Client: A histidine at the end of a helix, beside a glutamate and near several leucines, marks the site I want to bind. The target is a DUF5615 family PIN-like protein from Devosia, possibly just one domain of it.

Its sequence is: MRFLIDAQLPTHLAAHLSAKGCPATHIFEHLDPQAADVEIARLANVLGCCVVSKDADFVALVDRGLLDHTLVQVRLPNLKKPELLLRVDLAWDDVVSAVRRKARIVEIR

My starting design, a 90-residue minibinder, is: SDEAIIDRLIKELEKFVPDPENRDLAKFLIKILKRYKRRLKKLKKKKKDDDDDDDDEEEEEDMRSWLNILIRSIRKLIEEWKEEKQSQLQ

Modelled complex:
């Protein structure tokens, strides 16, 4: 399973997940910072990635059938990087389980 | 070289830009490939200027890993488009 990290999340999150054995990349490696959510969804489908985003607009793309893989919706406030990584780690087993079940959406709270 | 592979894939994708069914995705993939080509050129130039930077080698290897995934996916898509087009021309 592979992950594509949206612009509102730090690039260090992609490195962090990759170090845990979950290949991840950040959209800044692939797209302009102003890329539309539809373009991010296209890239995710081409790369075989689950999108990881704070942007609620991706839920609409799931409803439209435009995401092939699970959406990981981050519903955390703006946290500093160390706390964000900790909160993601605490939820990560549940995320992996949901992705393996092919859930449409999994939330990190 | 990876740049030569990218150039070849762009040429193949351009053949499908006239087709309305595949136009938007073909144009998008061409845009993505051109961005990877620029990134590869930038990393090669950076390596020439600083021989001791291990972070540059890891960054390049990581980017090449994602590029390989992209290349595989694009090749599969082009083959599917070629088969669909051939079936229509019978």
């Amino acid at each position: 399973m592979r992950f594509l990290i949206d612009a509102q999340l730090p690039t260090h999150l992609a490195a962090h997940l990759s170090a845990k054995g979950c290949p991840a990349t950040h959209i800044f490696e692939h797209l302009d910072p102003q890329a539309a959510d539809v373009e991010i969804a296209r890239l995710a489908n081409v790369l075989g990635c689950c999108v990881v985003s704070k942007d609620a607009d991706f839920v609409a793309l799931v409803d439209r059938g435009l995401l092939d893989h699970t959406l990981v919706q981050v519903r955390l406030p703006n946290l500093k990087k160390p706390e964000l990584l900790l909160r993601v780690d605490l939820a990560w087993d549940d995320v992996v389980s949901a992705v393996r079940r092919k859930a449409r959406i999994v939330e990190i709270r | 070289s990876d740049e030569a592979i990218i150039d070849r894939l762009i040429k193949e994708l351009e053949k499908f830009v006239p087709d309305p069914e595949n136009r938007d995705l073909a144009k998008f993939l061409i845009k993505i490939l051109k961005r990877y080509k620029r990134r590869l050129k930038k990393l090669k130039k950076k390596k020439k200027d600083d021989d001791d930077d291990d972070d540059d080698e890891e960054e390049e290897e990581d980017m090449r890993s994602w590029l390989n995934i992209l290349i595989r996916s694009i090749r599969k898509l082009i083959e599917e488009w070629k088969e669909e087009k051939q079936s229509q021309l019978q």

Consultant: Its second and third helices face that site. Every structure and every effect on binding I describe comes from computation, with no experiment behind it. Each mutant is compared with the baseline, the best design up to that point.

Client: In the binder's second helix, Phe28 rests against target Leu31, Glu39, Arg42 and Leu43, and Ile32 against target Leu31. Is F28A/I32Y favourable?

Consultant: No, it is predicted to be strongly unfavourable, and no reliable bound arrangement emerges. Alanine removes a large hydrophobic surface and tyrosine may crowd its neighbours, but their effects cannot be separated.

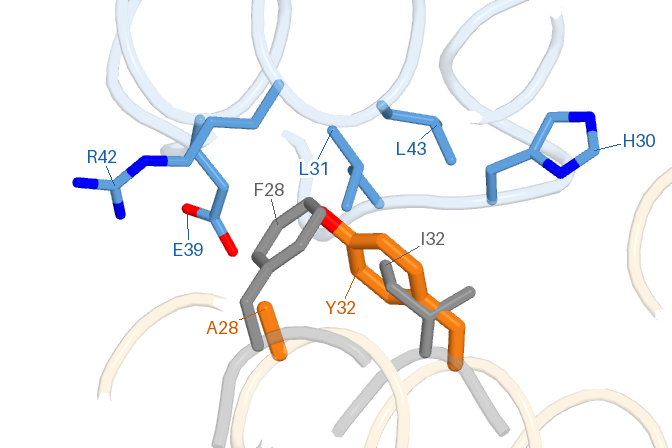
F28A/I32Y near target His30, Leu31, Glu39, Arg42 and Leu43, with old side chains in gray, new ones in orange and target residues in blue. Only one of the repeated predictions is pictured each time, with dashes for its possible hydrogen bonds; the text goes by what most predictions agree on, which may be fewer bonds.

Client: At the same positions, what is the expected effect of F28W/I32Q?

Consultant: It is expected to diminish binding greatly, again with no trustworthy placement on the target. Tryptophan may be too bulky, or glutamine too polar beside target Leu31.

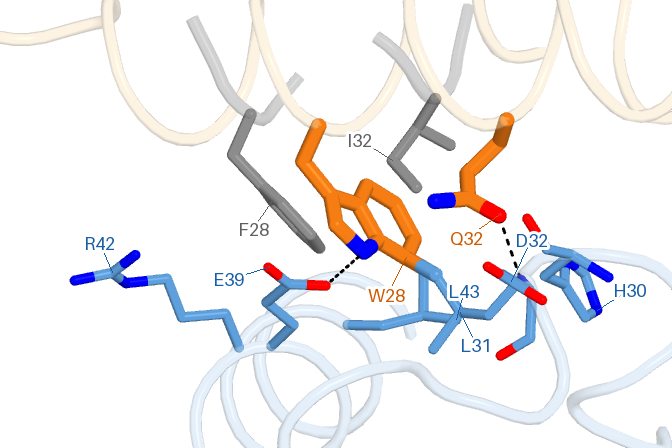
F28W/I32Q with target Leu31, Glu39, Arg42 and Leu43.

Client: Trp66, in the binder's third helix, covers target Arg2, Pro23, Ala24, Thr25, Leu47 and Cys49. Does F28L/W66F keep, gain or lose binding?

Consultant: It is predicted to lose a great deal, and how it would sit is uncertain. Both side chains stay hydrophobic but shrink, which suggests that greasiness alone is insufficient at one or both positions.

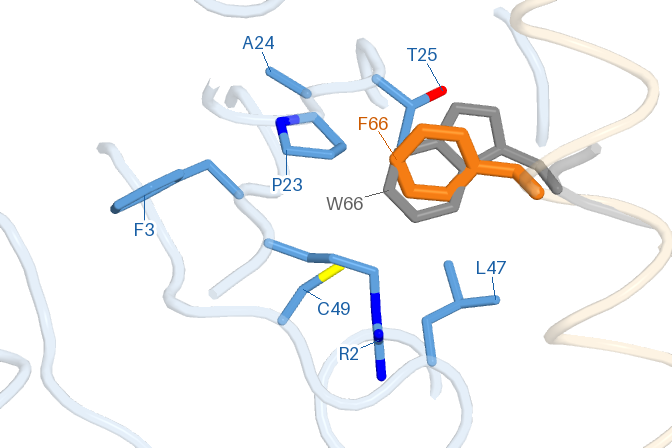
W66F with target Arg2, Pro23, Ala24, Thr25, Leu47 and Cys49.

Client: Binder Arg35, in the second helix, lies against target His30 and Leu31, hydrogen-bonds to their backbone and forms a salt bridge with Asp32. Is R35W worth synthesizing for tighter binding?

Consultant: Probably not; predicted binding looks unchanged. Tryptophan keeps the packing and hydrogen-bonds to the backbone of target Glu29, while binder Trp66 gains contact with target His30. These may offset the lost salt bridge.

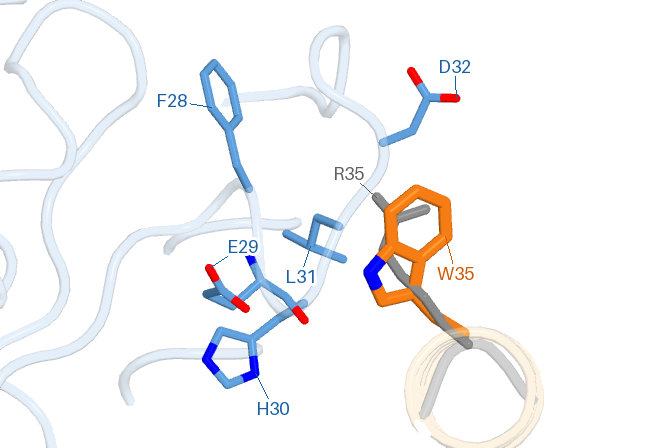
R35W with target Glu29, His30, Leu31 and Asp32.

Client: Next door, binder Tyr36 leans on target His30 and hydrogen-bonds to it. Is Y36H a favourable change?

Consultant: Yes, it is predicted to be favourable and becomes the baseline. Histidine keeps the hydrogen bond without the packing. Elsewhere, binder Leu25 meets target Arg42 and binder Trp66 hydrogen-bonds to the backbone of target Ala24, though binder Ile69 leaves target Leu47. The smaller ring may let both helices settle more closely.

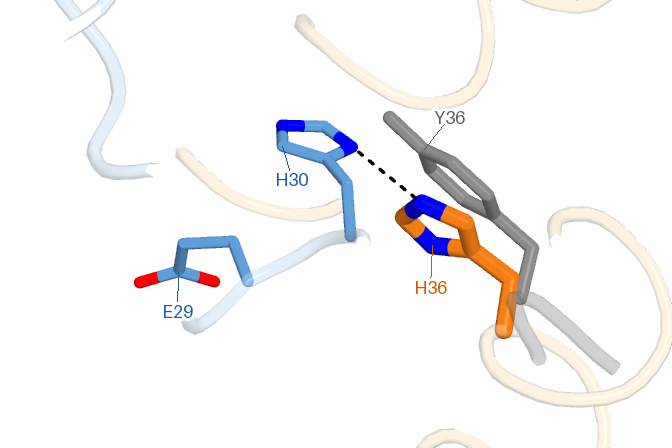
Y36H with target Glu29 and His30.

Client: Binder Ser73, in the third helix, touches target Val46 and hydrogen-bonds to its backbone. What should I expect from S73D?

Consultant: Much weaker predicted binding. Aspartate only grazes target Arg2, Val46 and Leu47, and like charges come together: binder Glu59 near target Glu29, and binder Arg72 near target Arg2. A carboxylate is costly to shield from water and cannot replace serine as a hydrogen-bond donor, so it probably displaces the helix.

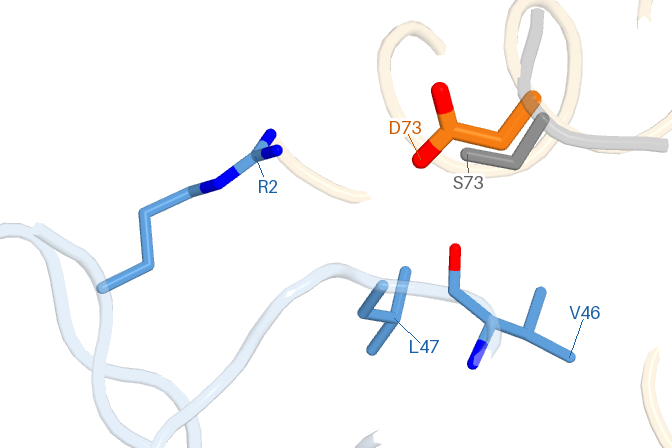
S73D with target Arg2, Val46 and Leu47.

Client: Binder Arg39, in the second helix, meets target Glu29 through packing, a salt bridge and a hydrogen bond to its backbone. Does R39E keep, gain or lose binding?

Consultant: It is expected to keep it, although the new glutamate makes no lasting contact with the target. The salt bridge may be exposed to water, where charge pairs often contribute little.

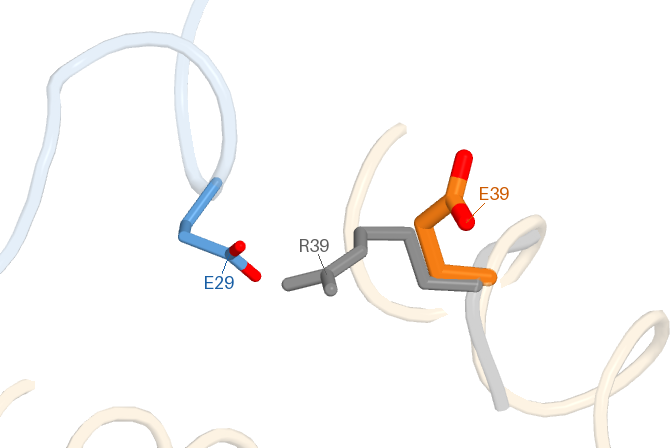
R39E with target Glu29.

Client: Is R39I, which replaces that same arginine, worth making?

Consultant: Probably not; modelled binding is about the same. Isoleucine hardly reaches target Glu29. With both an opposite charge and a hydrophobic side chain tolerated, this position seems to bear little load.

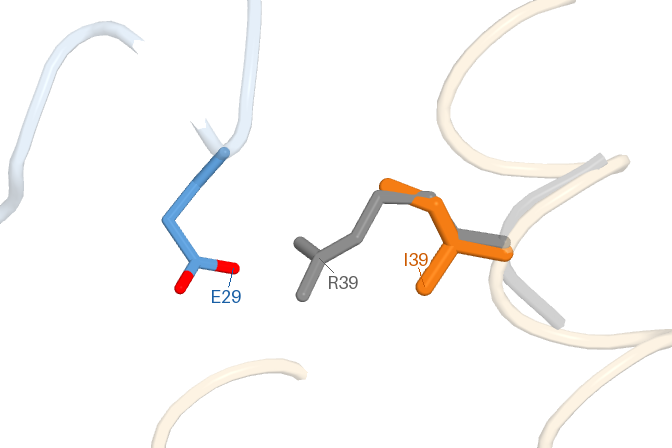
R39I with target Glu29.

Client: Binder Trp66 now has its broad packing plus the hydrogen bond to target Ala24. Is W66Y favourable?

Consultant: No, the prediction is strongly unfavourable, with no dependable bound structure. This substitution stands alone, so the loss belongs to position 66. Tyrosine's single ring probably cannot match the coverage and hydrogen-bond geometry of tryptophan's indole, which also fits the earlier mutant containing phenylalanine there.

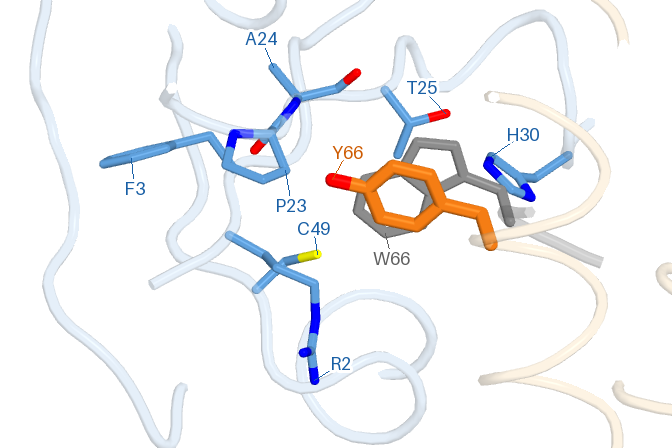
W66Y with target Arg2, Pro23, Ala24, Thr25 and Cys49.

Client: Back at binder Ser73, with its packing and hydrogen bond to target Val46, what is the expected effect of S73A?

Consultant: It is expected to enhance binding, and it joins Y36H in the baseline. Alanine loses the hydrogen bond but still touches target Val46. It favours helices and has no hydroxyl to strip of water, so together with the aspartate result it suggests a preference for a nonpolar side chain.

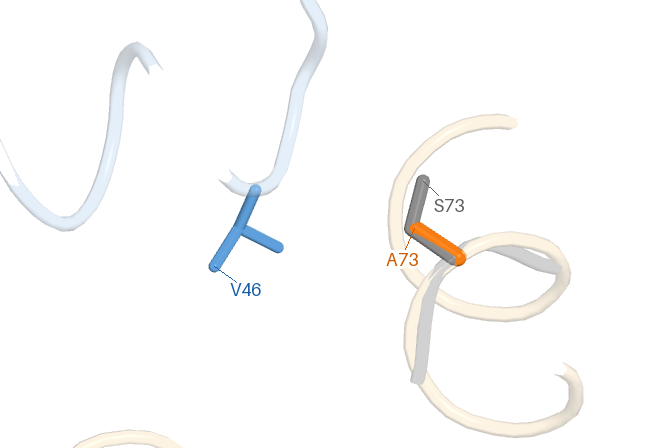
S73A with target Val46.

Client: Binder Phe28 still sits among target Leu31, Glu39, Arg42 and Leu43. Does F28Y keep, gain or lose binding?

Consultant: It is predicted to lose heavily. Tyrosine hydrogen-bonds to the backbone of target Glu39 and Leu43 but no longer packs against Leu43. The added hydroxyl probably pushes the ring out of a snug fit, and new hydrogen bonds do not repay that. Every mutant that replaces this phenylalanine fares far worse, though only this one changes it alone.

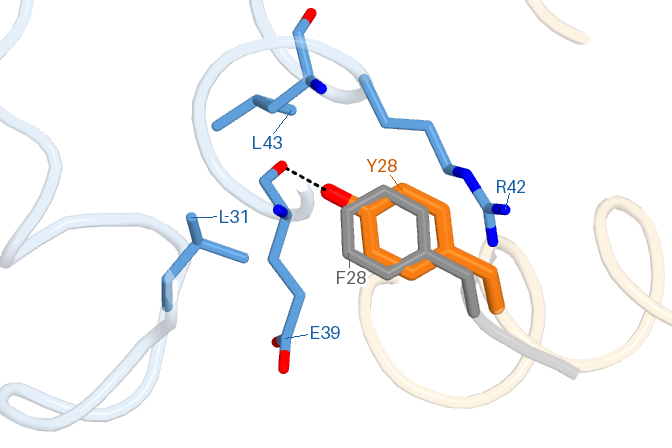
F28Y with target Leu31, Glu39, Arg42 and Leu43.

Client: Binder Leu25, in the second helix, touches target Arg42, and binder Ala73 touches target Val46. Is L25M/A73I worth synthesizing?

Consultant: Probably not; computed binding barely moves. Both keep their partners, while methionine also reaches target Val46 and isoleucine reaches target Leu47. There appears to be room for larger nonpolar groups, but the extra contact brings no net gain, and opposing effects could be hidden.

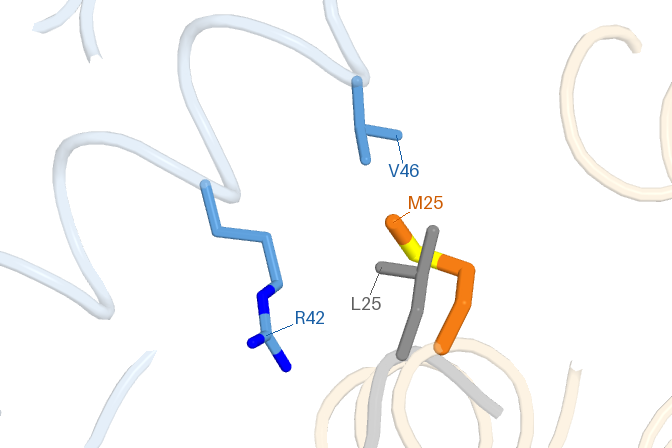
L25M with target Arg42 and Val46.

Client: Binder Ile69, in the third helix, packs against target Arg2. Is I69Q favourable?

Consultant: No, it is predicted to be unfavourable. Glutamine only brushes target Arg2 and Leu47. Arginine has a hydrocarbon stem beneath its charged tip, and a nonpolar side chain probably lies against it better than a flexible amide does.

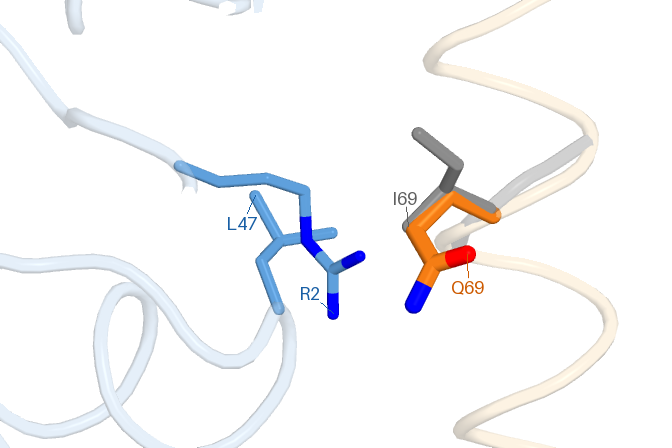
I69Q with target Arg2 and Leu47.

Client: Binder Arg35 now packs against target His30 and Leu31 and hydrogen-bonds to the backbone of target Phe28 and Leu31. Binder Leu70, in the third helix, touches target Leu47. What is the expected effect of R35N/L70Y?

Consultant: It is expected to diminish binding. Asparagine loses the packing and hydrogen-bonds to the backbone of target Glu29. Tyrosine hydrogen-bonds to target His30 and touches it along with Leu43, Val46 and Leu47. Binder Ile69 regains target Leu47, but binder His36 and Trp66 lose their hydrogen bonds. Tyrosine may disturb its neighbours, or asparagine may be too short to cover what arginine and tryptophan both do.

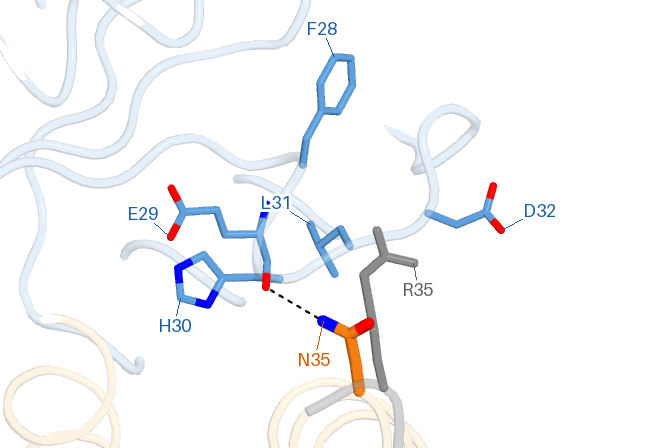
R35N with target Phe28, Glu29, His30, Leu31 and Asp32.

Client: In the second helix, binder Leu29 rests on target Val46, and binder Ile32 on target Leu31. Does L29D/I32V keep, gain or lose binding?

Consultant: It is predicted to lose binding. Aspartate scarcely meets target Val46, and valine only skims target His30 and Leu31. Binder Trp66 loses its hydrogen bond to target Ala24, while binder Ile69 picks up target Leu47. A charge facing a hydrophobic surface is a plausible cause, though this pair cannot establish it.

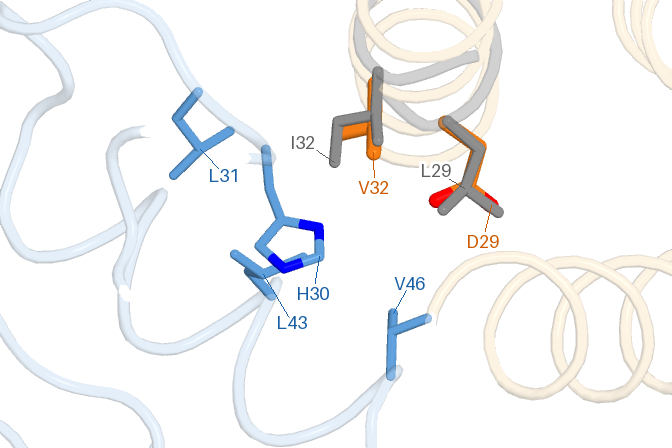
L29D/I32V with target His30, Leu31, Leu43 and Val46.

Client: Binder Asp62, in the third helix, has no steady partner on the target, and binder Ile32 still touches target Leu31. Is I32V/D62H worth synthesizing?

Consultant: Yes, it is predicted to bind better, and both substitutions enter the baseline. Histidine packs against target Glu29 and hydrogen-bonds to it, while valine lightly touches target His30, Leu31 and Leu43. Replacing an acid near a glutamate with a hydrogen-bond donor makes chemical sense, but neither substitution appears alone, so neither can take the credit. Valine is evidently compatible with a predicted gain, which points suspicion at L29D in the previous mutant.

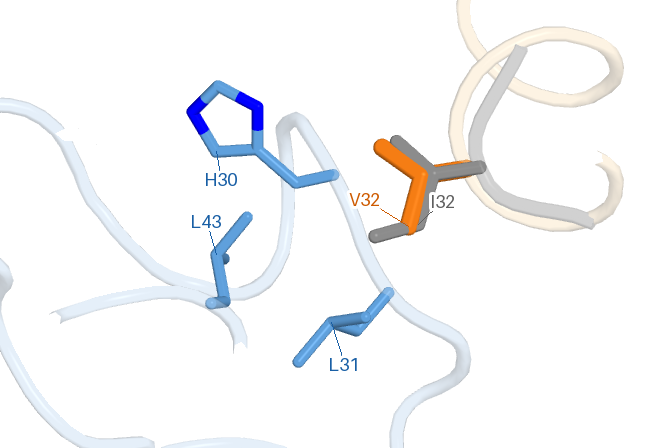
I32V with target His30, Leu31 and Leu43.

Client: Binder Leu25 still lies against target Arg42. Is L25I favourable?

Consultant: It is predicted to be neutral, neither favourable nor harmful. Isoleucine keeps the same contact. As with the mutant containing methionine, this suggests that the exact shape of the nonpolar side chain matters little here.

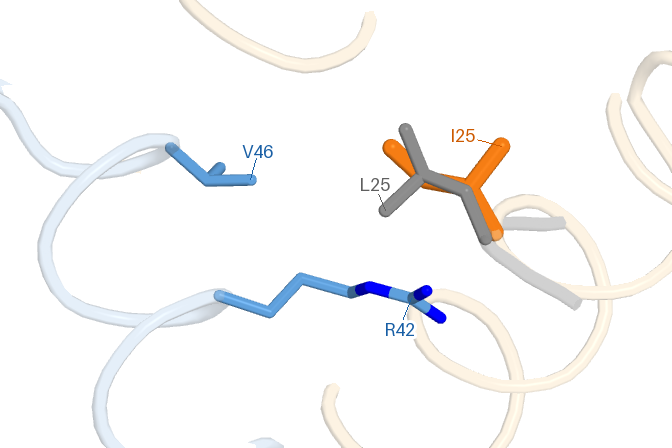
L25I with target Arg42 and Val46.

Client: Binder Lys31, in the second helix, forms a salt bridge with target Glu39. What is the expected effect of K31R?

Consultant: It is expected to have essentially no effect. Arginine preserves the salt bridge, so either positive side chain seems to serve. Whether the charge itself is needed remains open.

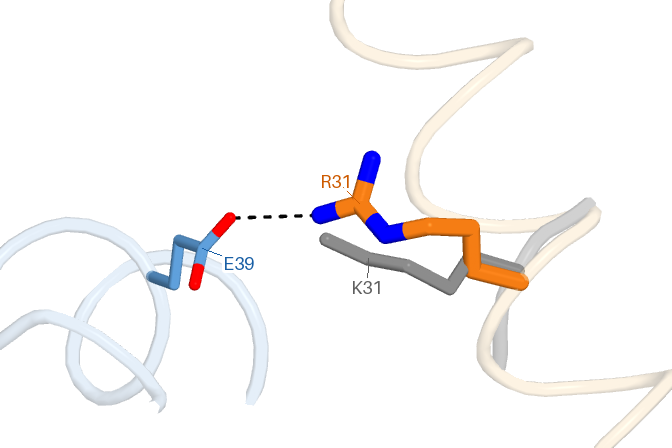
K31R with target Glu39.

Client: Which design comes out best overall?

Consultant: The one carrying I32V/Y36H/D62H/S73A. Its predicted binding is far better than that of the starting design, and its interface is modelled with confidence.

Its sequence is: SDEAIIDRLIKELEKFVPDPENRDLAKFLIKVLKRHKRRLKKLKKKKKDDDDDDDDEEEEEHMRSWLNILIRAIRKLIEEWKEEKQSQLQ

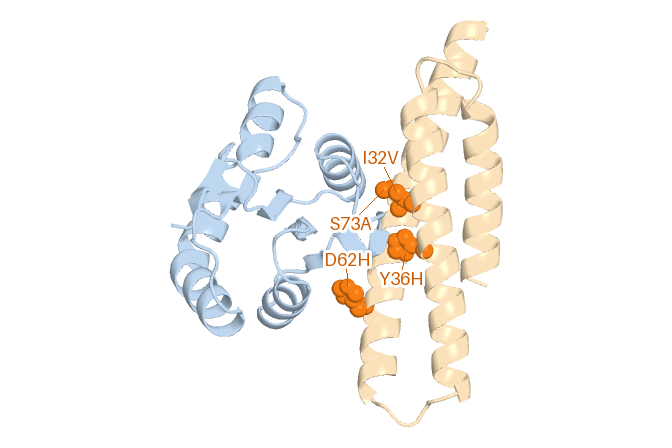
The whole final complex, with the target in pale blue, the binder in pale orange and the side chains that differ from the start as orange spheres.

Client: What does this target want from a binder?

Consultant: Above all, the predictions favour two aromatic anchors: binder Phe28 among target Leu31, Glu39, Arg42 and Leu43, and binder Trp66 across the patch formed by target Arg2, Pro23 to Thr25, Leu47 and Cys49. Even tyrosine is a poor replacement for either.

Around them, the predictions favour nonpolar side chains facing target Val46, Leu47 and Arg2: binder Leu29, Ile69, Leu70 and Ala73, with the clearest evidence at 69 and 73. Near target Glu29 and His30, they favour histidine at binder position 36 and, together with Val32, at 62. Binder position 35 accepts arginine or tryptophan, both large enough to cover target His30 and Leu31. Binder position 39 is permissive, and 25 and 31 accept conservative substitutions.

The predictions argue against reshaping the anchors, placing acids against target Val46 or making binder position 69 polar. They also caution against adding hydrogen bonds at the expense of close packing.